Client: The target is the BACON domain-containing protein from Deinococcus ruber: MPKQLSIQDAGGQPLASFDFGEVLPGTSSSNKALLITNTGDADIAAVSAWIEQTSIADGELKVTVGGVTITSTDQASATALGSLAVGVSLTGQAWFSVPADSVGVPVDTGMLRLRGV

The starting antibody Fv is: VH: EVQLVESGPSLVKPSQTLSLTCSVTGDSITSDNWNWIRKFPGNKLEFMGYIFLGGSTIYKPSLKSRISITRDTSKNQYFLQLNSVTAEDTATYYCARTPVEGPDLAFAMDYWGQGTSVTVSS VL: DIQMTQTTSSLSASLGDGITISCRASQDISDFLNWYQQKPDGTVKLLIYYSDKLASGVPSRFSGSGSGTDYSLTISNLEQEDIATYFCQQAVRFPWTFGGGTKLEIK

Computed backbone of the complex, before any changes:
């Protein structure tokens, strides 16, 4: 098995998405836990992450991983998360925040992206 | 009320396999995550690994070549096997639960067994 | 691995006093810090999770605080049953790691 990253929920199941429900302007959702695990058979020398947001004005996906807040929005400025040995996990939390001056939208999304080398 | 009870031998010879059982009541082992921790002489705690509610496992990397955590869902038990033990594996071994739901999900161990003392000696 | 340090290995205090136990991580753990109490009989109990959240059934005289790398457990109005060893534990990067413990004695 080559280098492989998995995003998992707190129960260790592969995670494709979170639904944060309705989040009113000026509030944040509850936190949801995640794990980022090296599920391959080779160590990953550097993990990086960024968040692709659909609109910050309508809401913002927020993520911390391994003690680090993910502030970058593109791969070129990706947030470094360090190395990740085989079978090691980083703990993370995700939530959604809506600015107080948001007009509200029926659906807003963000996407956590990972890269390992 | 969730209760965990460790059982197994108190003395194991070097190079043998240490096998322990954690018996769980008050919760299903398929509903939460289940851990093995040990405490060495001198009060040092070491996290060894855990089994997720779905049956997959994560092990401390330094132990991964020697450790196995398995379960029997029909008996509501999970197990530790540690191969090729040495005197350095002498410790008190604990099983513990990590709940998978809660607002901040800090991967805390909210219920622990009483612990079982294991000596590795010839 | 993340190293967790409790520089004070033992404390002695009087009934009714308040005490603070410190825990430092070798890197930022973003509040993924849990506190455990181990009584002399060996029983272990979760006191605080996620830095400052009180576990179920734990008296409010226990509180947690801190951020980044520096965390504290405060016990007010000490009672006899608080004689125990207290451990911190990080849960940000597996393997989870524990501090060396702080033993509390009541004089």

Consultant: All structures and outcomes here come from computation, with no experimental measurement.

Client: What does L:R93K + L:F94P do in the first round?

Consultant: It underperforms badly in silico, so the start remains the baseline. Numbering each chain sequentially and leaving target residues unprefixed, L:Arg93 in CDR-L3 hydrogen-bonds to the Ser83 backbone, while L:Phe94 pairs backbone to backbone with Ser89. The variant cannot be placed reliably. Proline lacks a backbone NH and may disrupt that pairing.

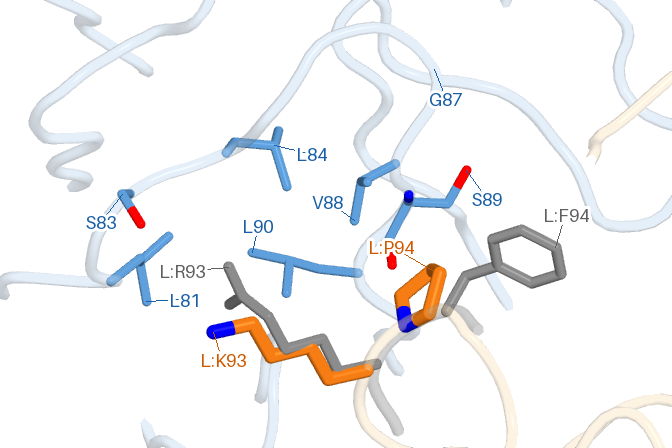
L:R93K + L:F94P overlaid on the earlier pose near Ser83, Ser89 and Leu90, with old side chains gray, new ones orange and target residues blue. Dashes in these pictures mark polar contacts in a single prediction; the text counts only contacts that most of the models share.

Client: And H:Y50K + L:S30A + L:F94P?

Consultant: Predicted affinity drops sharply, and the baseline stays. H:Tyr50 only grazes Leu35, but alanine removes the hydroxyl with which L:Ser30 bonds to the Gly67 backbone. Again no dependable pose emerges. The recurring proline is a suspect, though it never appears alone.

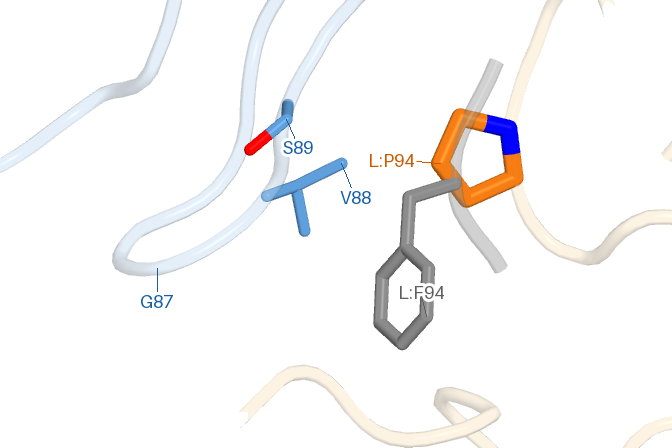
L:F94P beside Gly87, Val88 and Ser89.

Client: What about H:L53R + H:G54S in CDR-H2?

Consultant: The pair outperforms the start in silico and becomes the baseline. H:Arg53 touches Gly11 less than leucine does. However, where glycine makes scant contact, H:Ser54 hydrogen-bonds to the backbones of Gly11 and Gly12 and rests against Gly12 and Gln13. A small polar residue plausibly suits this exposed stretch of backbone.

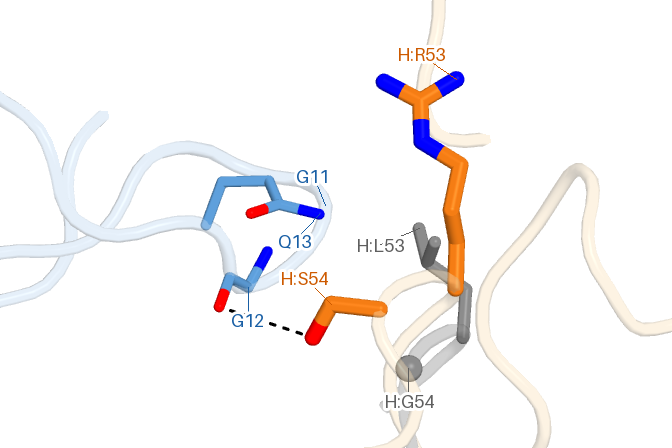
H:L53R + H:G54S beside Gly11, Gly12 and Gln13.

Client: How does L:F32W + L:F94I fare?

Consultant: The modelled interface improves greatly, and both mutations carry forward. L:Ile94 keeps the Ser89 backbone bond and also reaches Leu35, probably a good match of aliphatic side chains. In CDR-L1, L:Trp32 lies against Gln93, whereas phenylalanine also meets Thr91. Gln93 trades its bond with L:Tyr50 for one with the H:Leu105 backbone. Neither mutation can be credited separately.

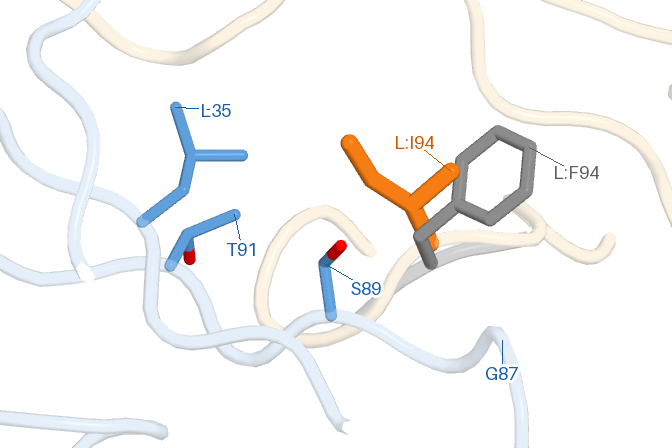
L:F94I among Leu35, Gly87, Ser89 and Thr91.

Client: What happens with H:S56L + L:P95Y + L:W96S?

Consultant: They are predicted to impair binding severely and are dropped. In the baseline, H:Ser56 bonds to the Gly12 backbone, L:Pro95 sits against Val88, and L:Trp96 against Thr91. The variant has no trustworthy pose, but losing a hydroxyl, a loop-stiffening proline and a large ring together may be too much.

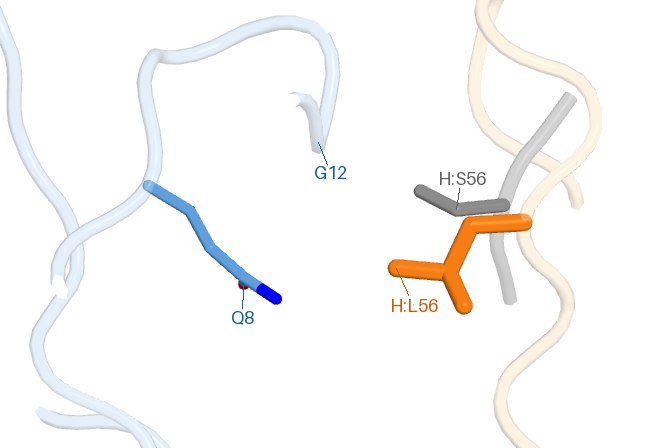
H:S56L near Gln8 and Gly12.

Client: And H:F52L + L:V92L?

Consultant: That is inferior by the score, so it is not kept. H:Phe52 spans Gly11, Gly12 and Leu35, while leucine reaches only the glycines. L:Leu92 preserves valine's contact with Gly66 and its backbone bonds to Thr91. H:Arg53 gains a salt bridge with Asp9, but L:Ile94 also loses Leu35, and that uncovered hydrophobic side chain may explain the decline.

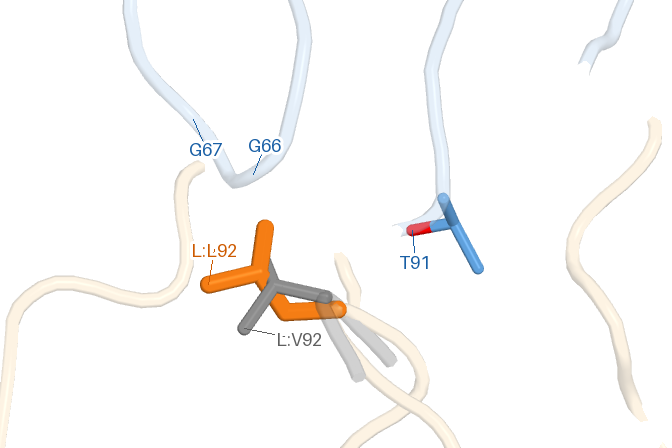
L:V92L beside Gly66, Gly67 and Thr91.

Client: What if the pair is H:F52N + L:V92L?

Consultant: Predicted affinity decreases steeply, leaving the baseline in place. H:Asn52 also misses Leu35, and neighboring H:Ser54 loses a bond to Gly11 and its packing against Gly12. Since L:Leu92 appears in both rounds, the larger drop points to asparagine, presumably too polar for this spot.

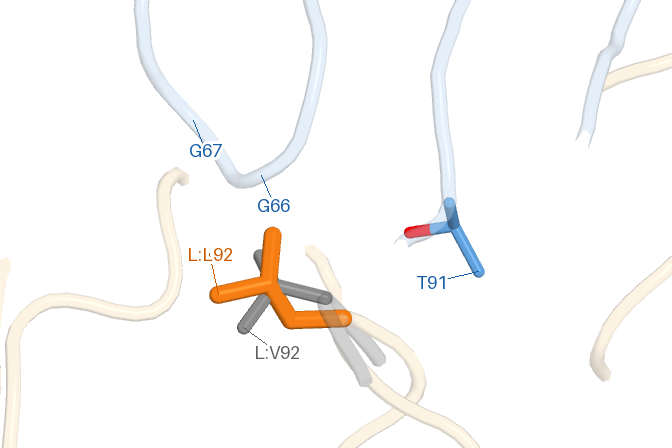
L:V92L with Gly66, Gly67 and Thr91 around it.

Client: How about H:V100G + L:R93Q?

Consultant: The score is essentially unchanged, and the baseline holds. In CDR-H3, glycine gives up most of valine's contact with Ala10 and Gly11. L:Gln93 still lies along Val88 and Leu90 but lacks the Ser83 bond. H:Pro103 gains contact with Asn31, yet the contacts do not really explain why the losses cost so little.

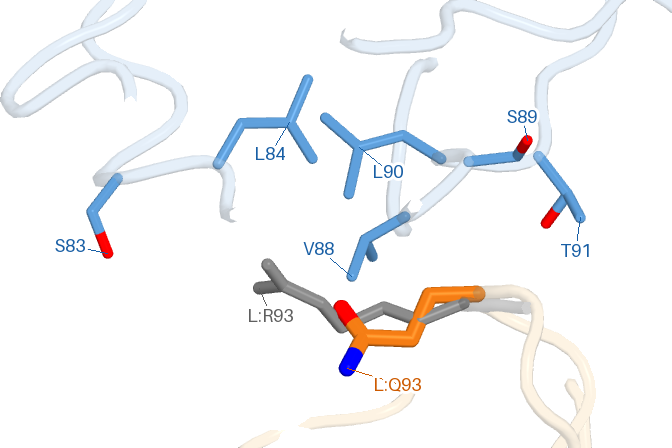
L:R93Q near Ser83, Val88 and Leu90.

Client: What comes of L:S51A + L:A91F + L:R93Y?

Consultant: The set is superior by the score and becomes the baseline. L:Tyr93 retains arginine's Ser83 bond and extends its packing from Val88 and Leu90 to Leu84. A ring tipped with a hydroxyl seems suited to this hydrophobic patch with a polar edge. L:Phe91 keeps alanine's backbone bond to Thr91, and L:51 has no stable contact either way. H:Pro103 replaces H:Leu105 in bonding to Gln93, while L:Ser30 loses its Gly67 bond. The gain belongs to the set as a whole.

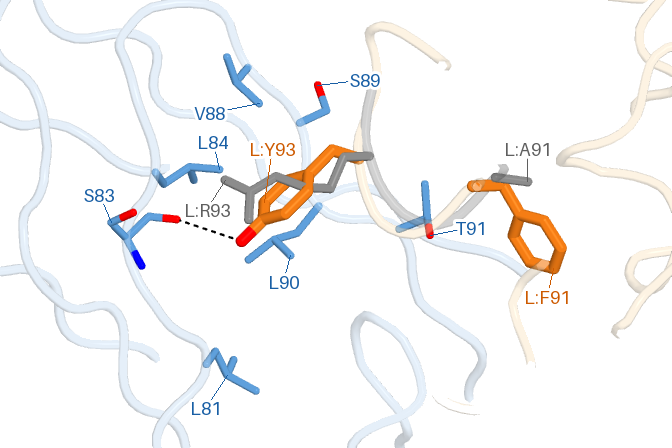
L:A91F + L:R93Y near Ser83, Leu84, Val88, Leu90 and Thr91.

Client: And H:R53N + L:Y50S?

Consultant: The modelled interface deteriorates, so both are discarded. Asparagine only brushes Gly11, which arginine lies against in this baseline, and H:Ser54 loses its hold on Gly12. In CDR-L2, L:Tyr50 is again bonded to Gln93, which serine appears too short to reach.

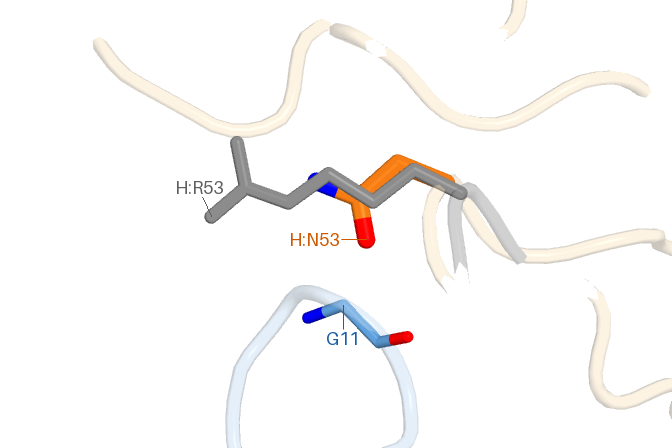
H:R53N beside Gly11.

Client: What does H:S56N + L:Y50F + L:A55L give?

Consultant: Predicted affinity stays about level, and nothing carries forward. H:Asn56 bonds to the Gly12 backbone, which serine only skims in this baseline. L:Phe50 replaces the hydrogen bond to Gln93 with packing, and L:55 stays clear of the target.

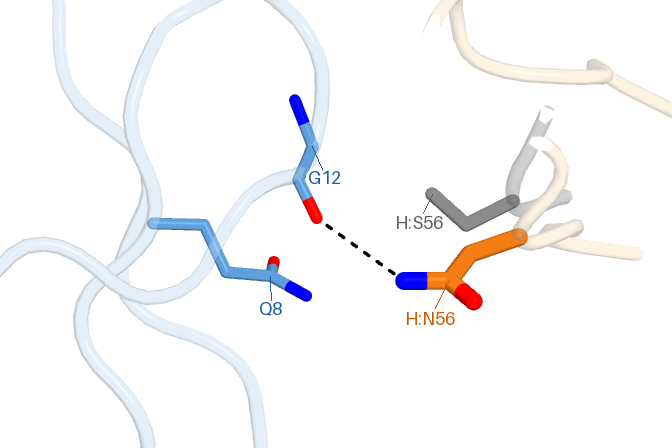
H:S56N near Gln8 and Gly12.

Client: And L:Y50F + L:A55L alone?

Consultant: They also tie in silico, so the baseline stands. The ring still rests on Gln93, suggesting that the tyrosine hydroxyl is dispensable. Comparison with the previous round also implies that H:Asn56 adds little despite its bond.

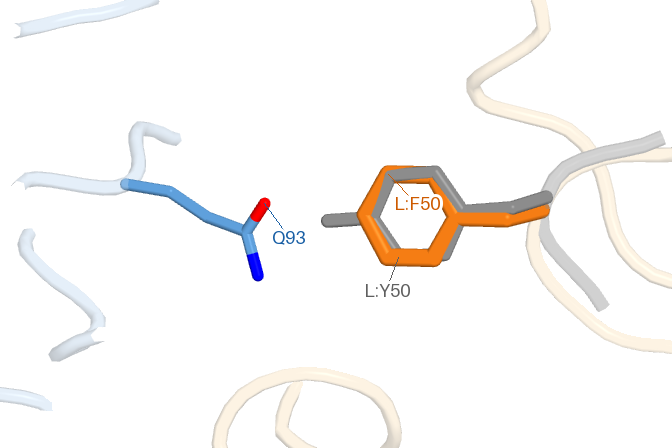
L:Y50F beside Gln93.

Client: What about H:I58L + L:W32K + L:Y93R?

Consultant: This underperforms in silico and is set aside. L:Trp32 by now covers Thr64, Gly66, Gly67, Thr91 and Gly92, whereas lysine offers only a bond to the Thr91 backbone. L:Arg93 keeps the Ser83 bond but loses Leu84 and Val88. H:58 remains peripheral, so the lost aromatic packing is the likely cause.

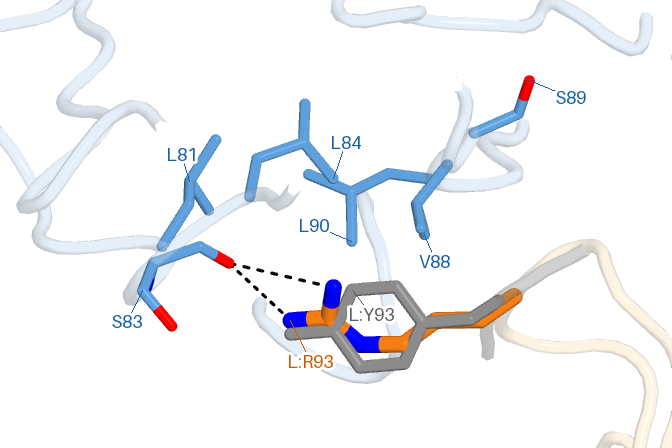
L:Y93R near Ser83, Leu84, Val88 and Leu90.

Client: And H:F107D + L:Y93F?

Consultant: The pair is predicted to impair binding and is not adopted. H:Phe107 covers Ala33, Thr91 and Gly92, while aspartate hardly reaches Thr91 and brings a charge to an uncharged surface. L:Phe93 keeps tyrosine's packing but lacks the hydroxyl for Ser83. H:Pro103 also loses Asn31 and Gln93. Either mutation could contribute.

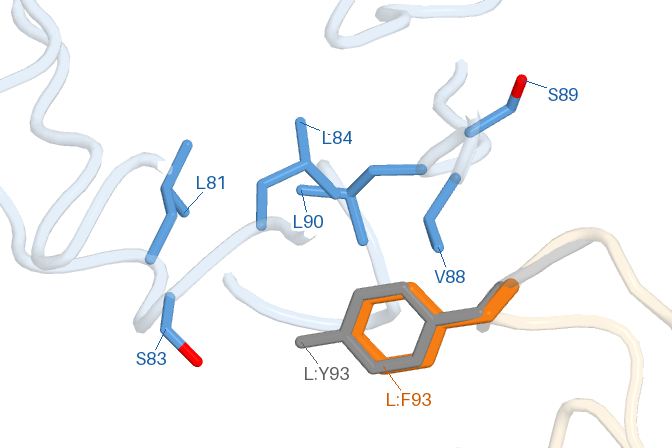
L:Y93F near Ser83, Leu84, Val88 and Leu90.

Client: Which design is best overall?

Consultant: The one carrying H:L53R + H:G54S + L:F32W + L:S51A + L:A91F + L:R93Y + L:F94I, which far outperforms the start in silico and has a confidently modelled interface: VH: EVQLVESGPSLVKPSQTLSLTCSVTGDSITSDNWNWIRKFPGNKLEFMGYIFRSGSTIYKPSLKSRISITRDTSKNQYFLQLNSVTAEDTATYYCARTPVEGPDLAFAMDYWGQGTSVTVSS VL: DIQMTQTTSSLSASLGDGITISCRASQDISDWLNWYQQKPDGTVKLLIYYADKLASGVPSRFSGSGSGTDYSLTISNLEQEDIATYFCQQFVYIPWTFGGGTKLEIK

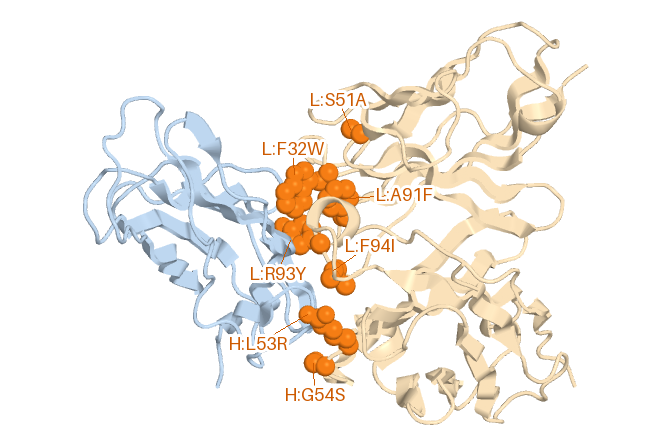
The final complex, with the target pale blue, the binder pale orange and the side chains that differ from the start as orange spheres.

Client: So what does this target want from a binder?

Consultant: The predictions favor backbone pairing surrounded by hydrophobic packing, though the mutations come in groups, so individual preferences are inferences. CDR-L3 bonds to Ser89 and Thr91 through the backbones of L:91, L:92 and L:94. Around it, the models prefer isoleucine at L:94 for Leu35, tyrosine at L:93 for Ser83, Leu84, Val88 and Leu90, and tryptophan at L:32 over Gly66 and Gly67. They also favor phenylalanine at H:52 and H:107, either tyrosine or phenylalanine at L:50, and a small polar serine at H:54 for the Gly11–Gly12 backbone.

The predictions argue against proline at L:94, replacing L:Pro95 and L:Trp96 together, and exchanging the contacting aromatic rings for smaller or charged side chains. An extra hydrogen bond at the edge, as at H:56, brings no clear predicted gain.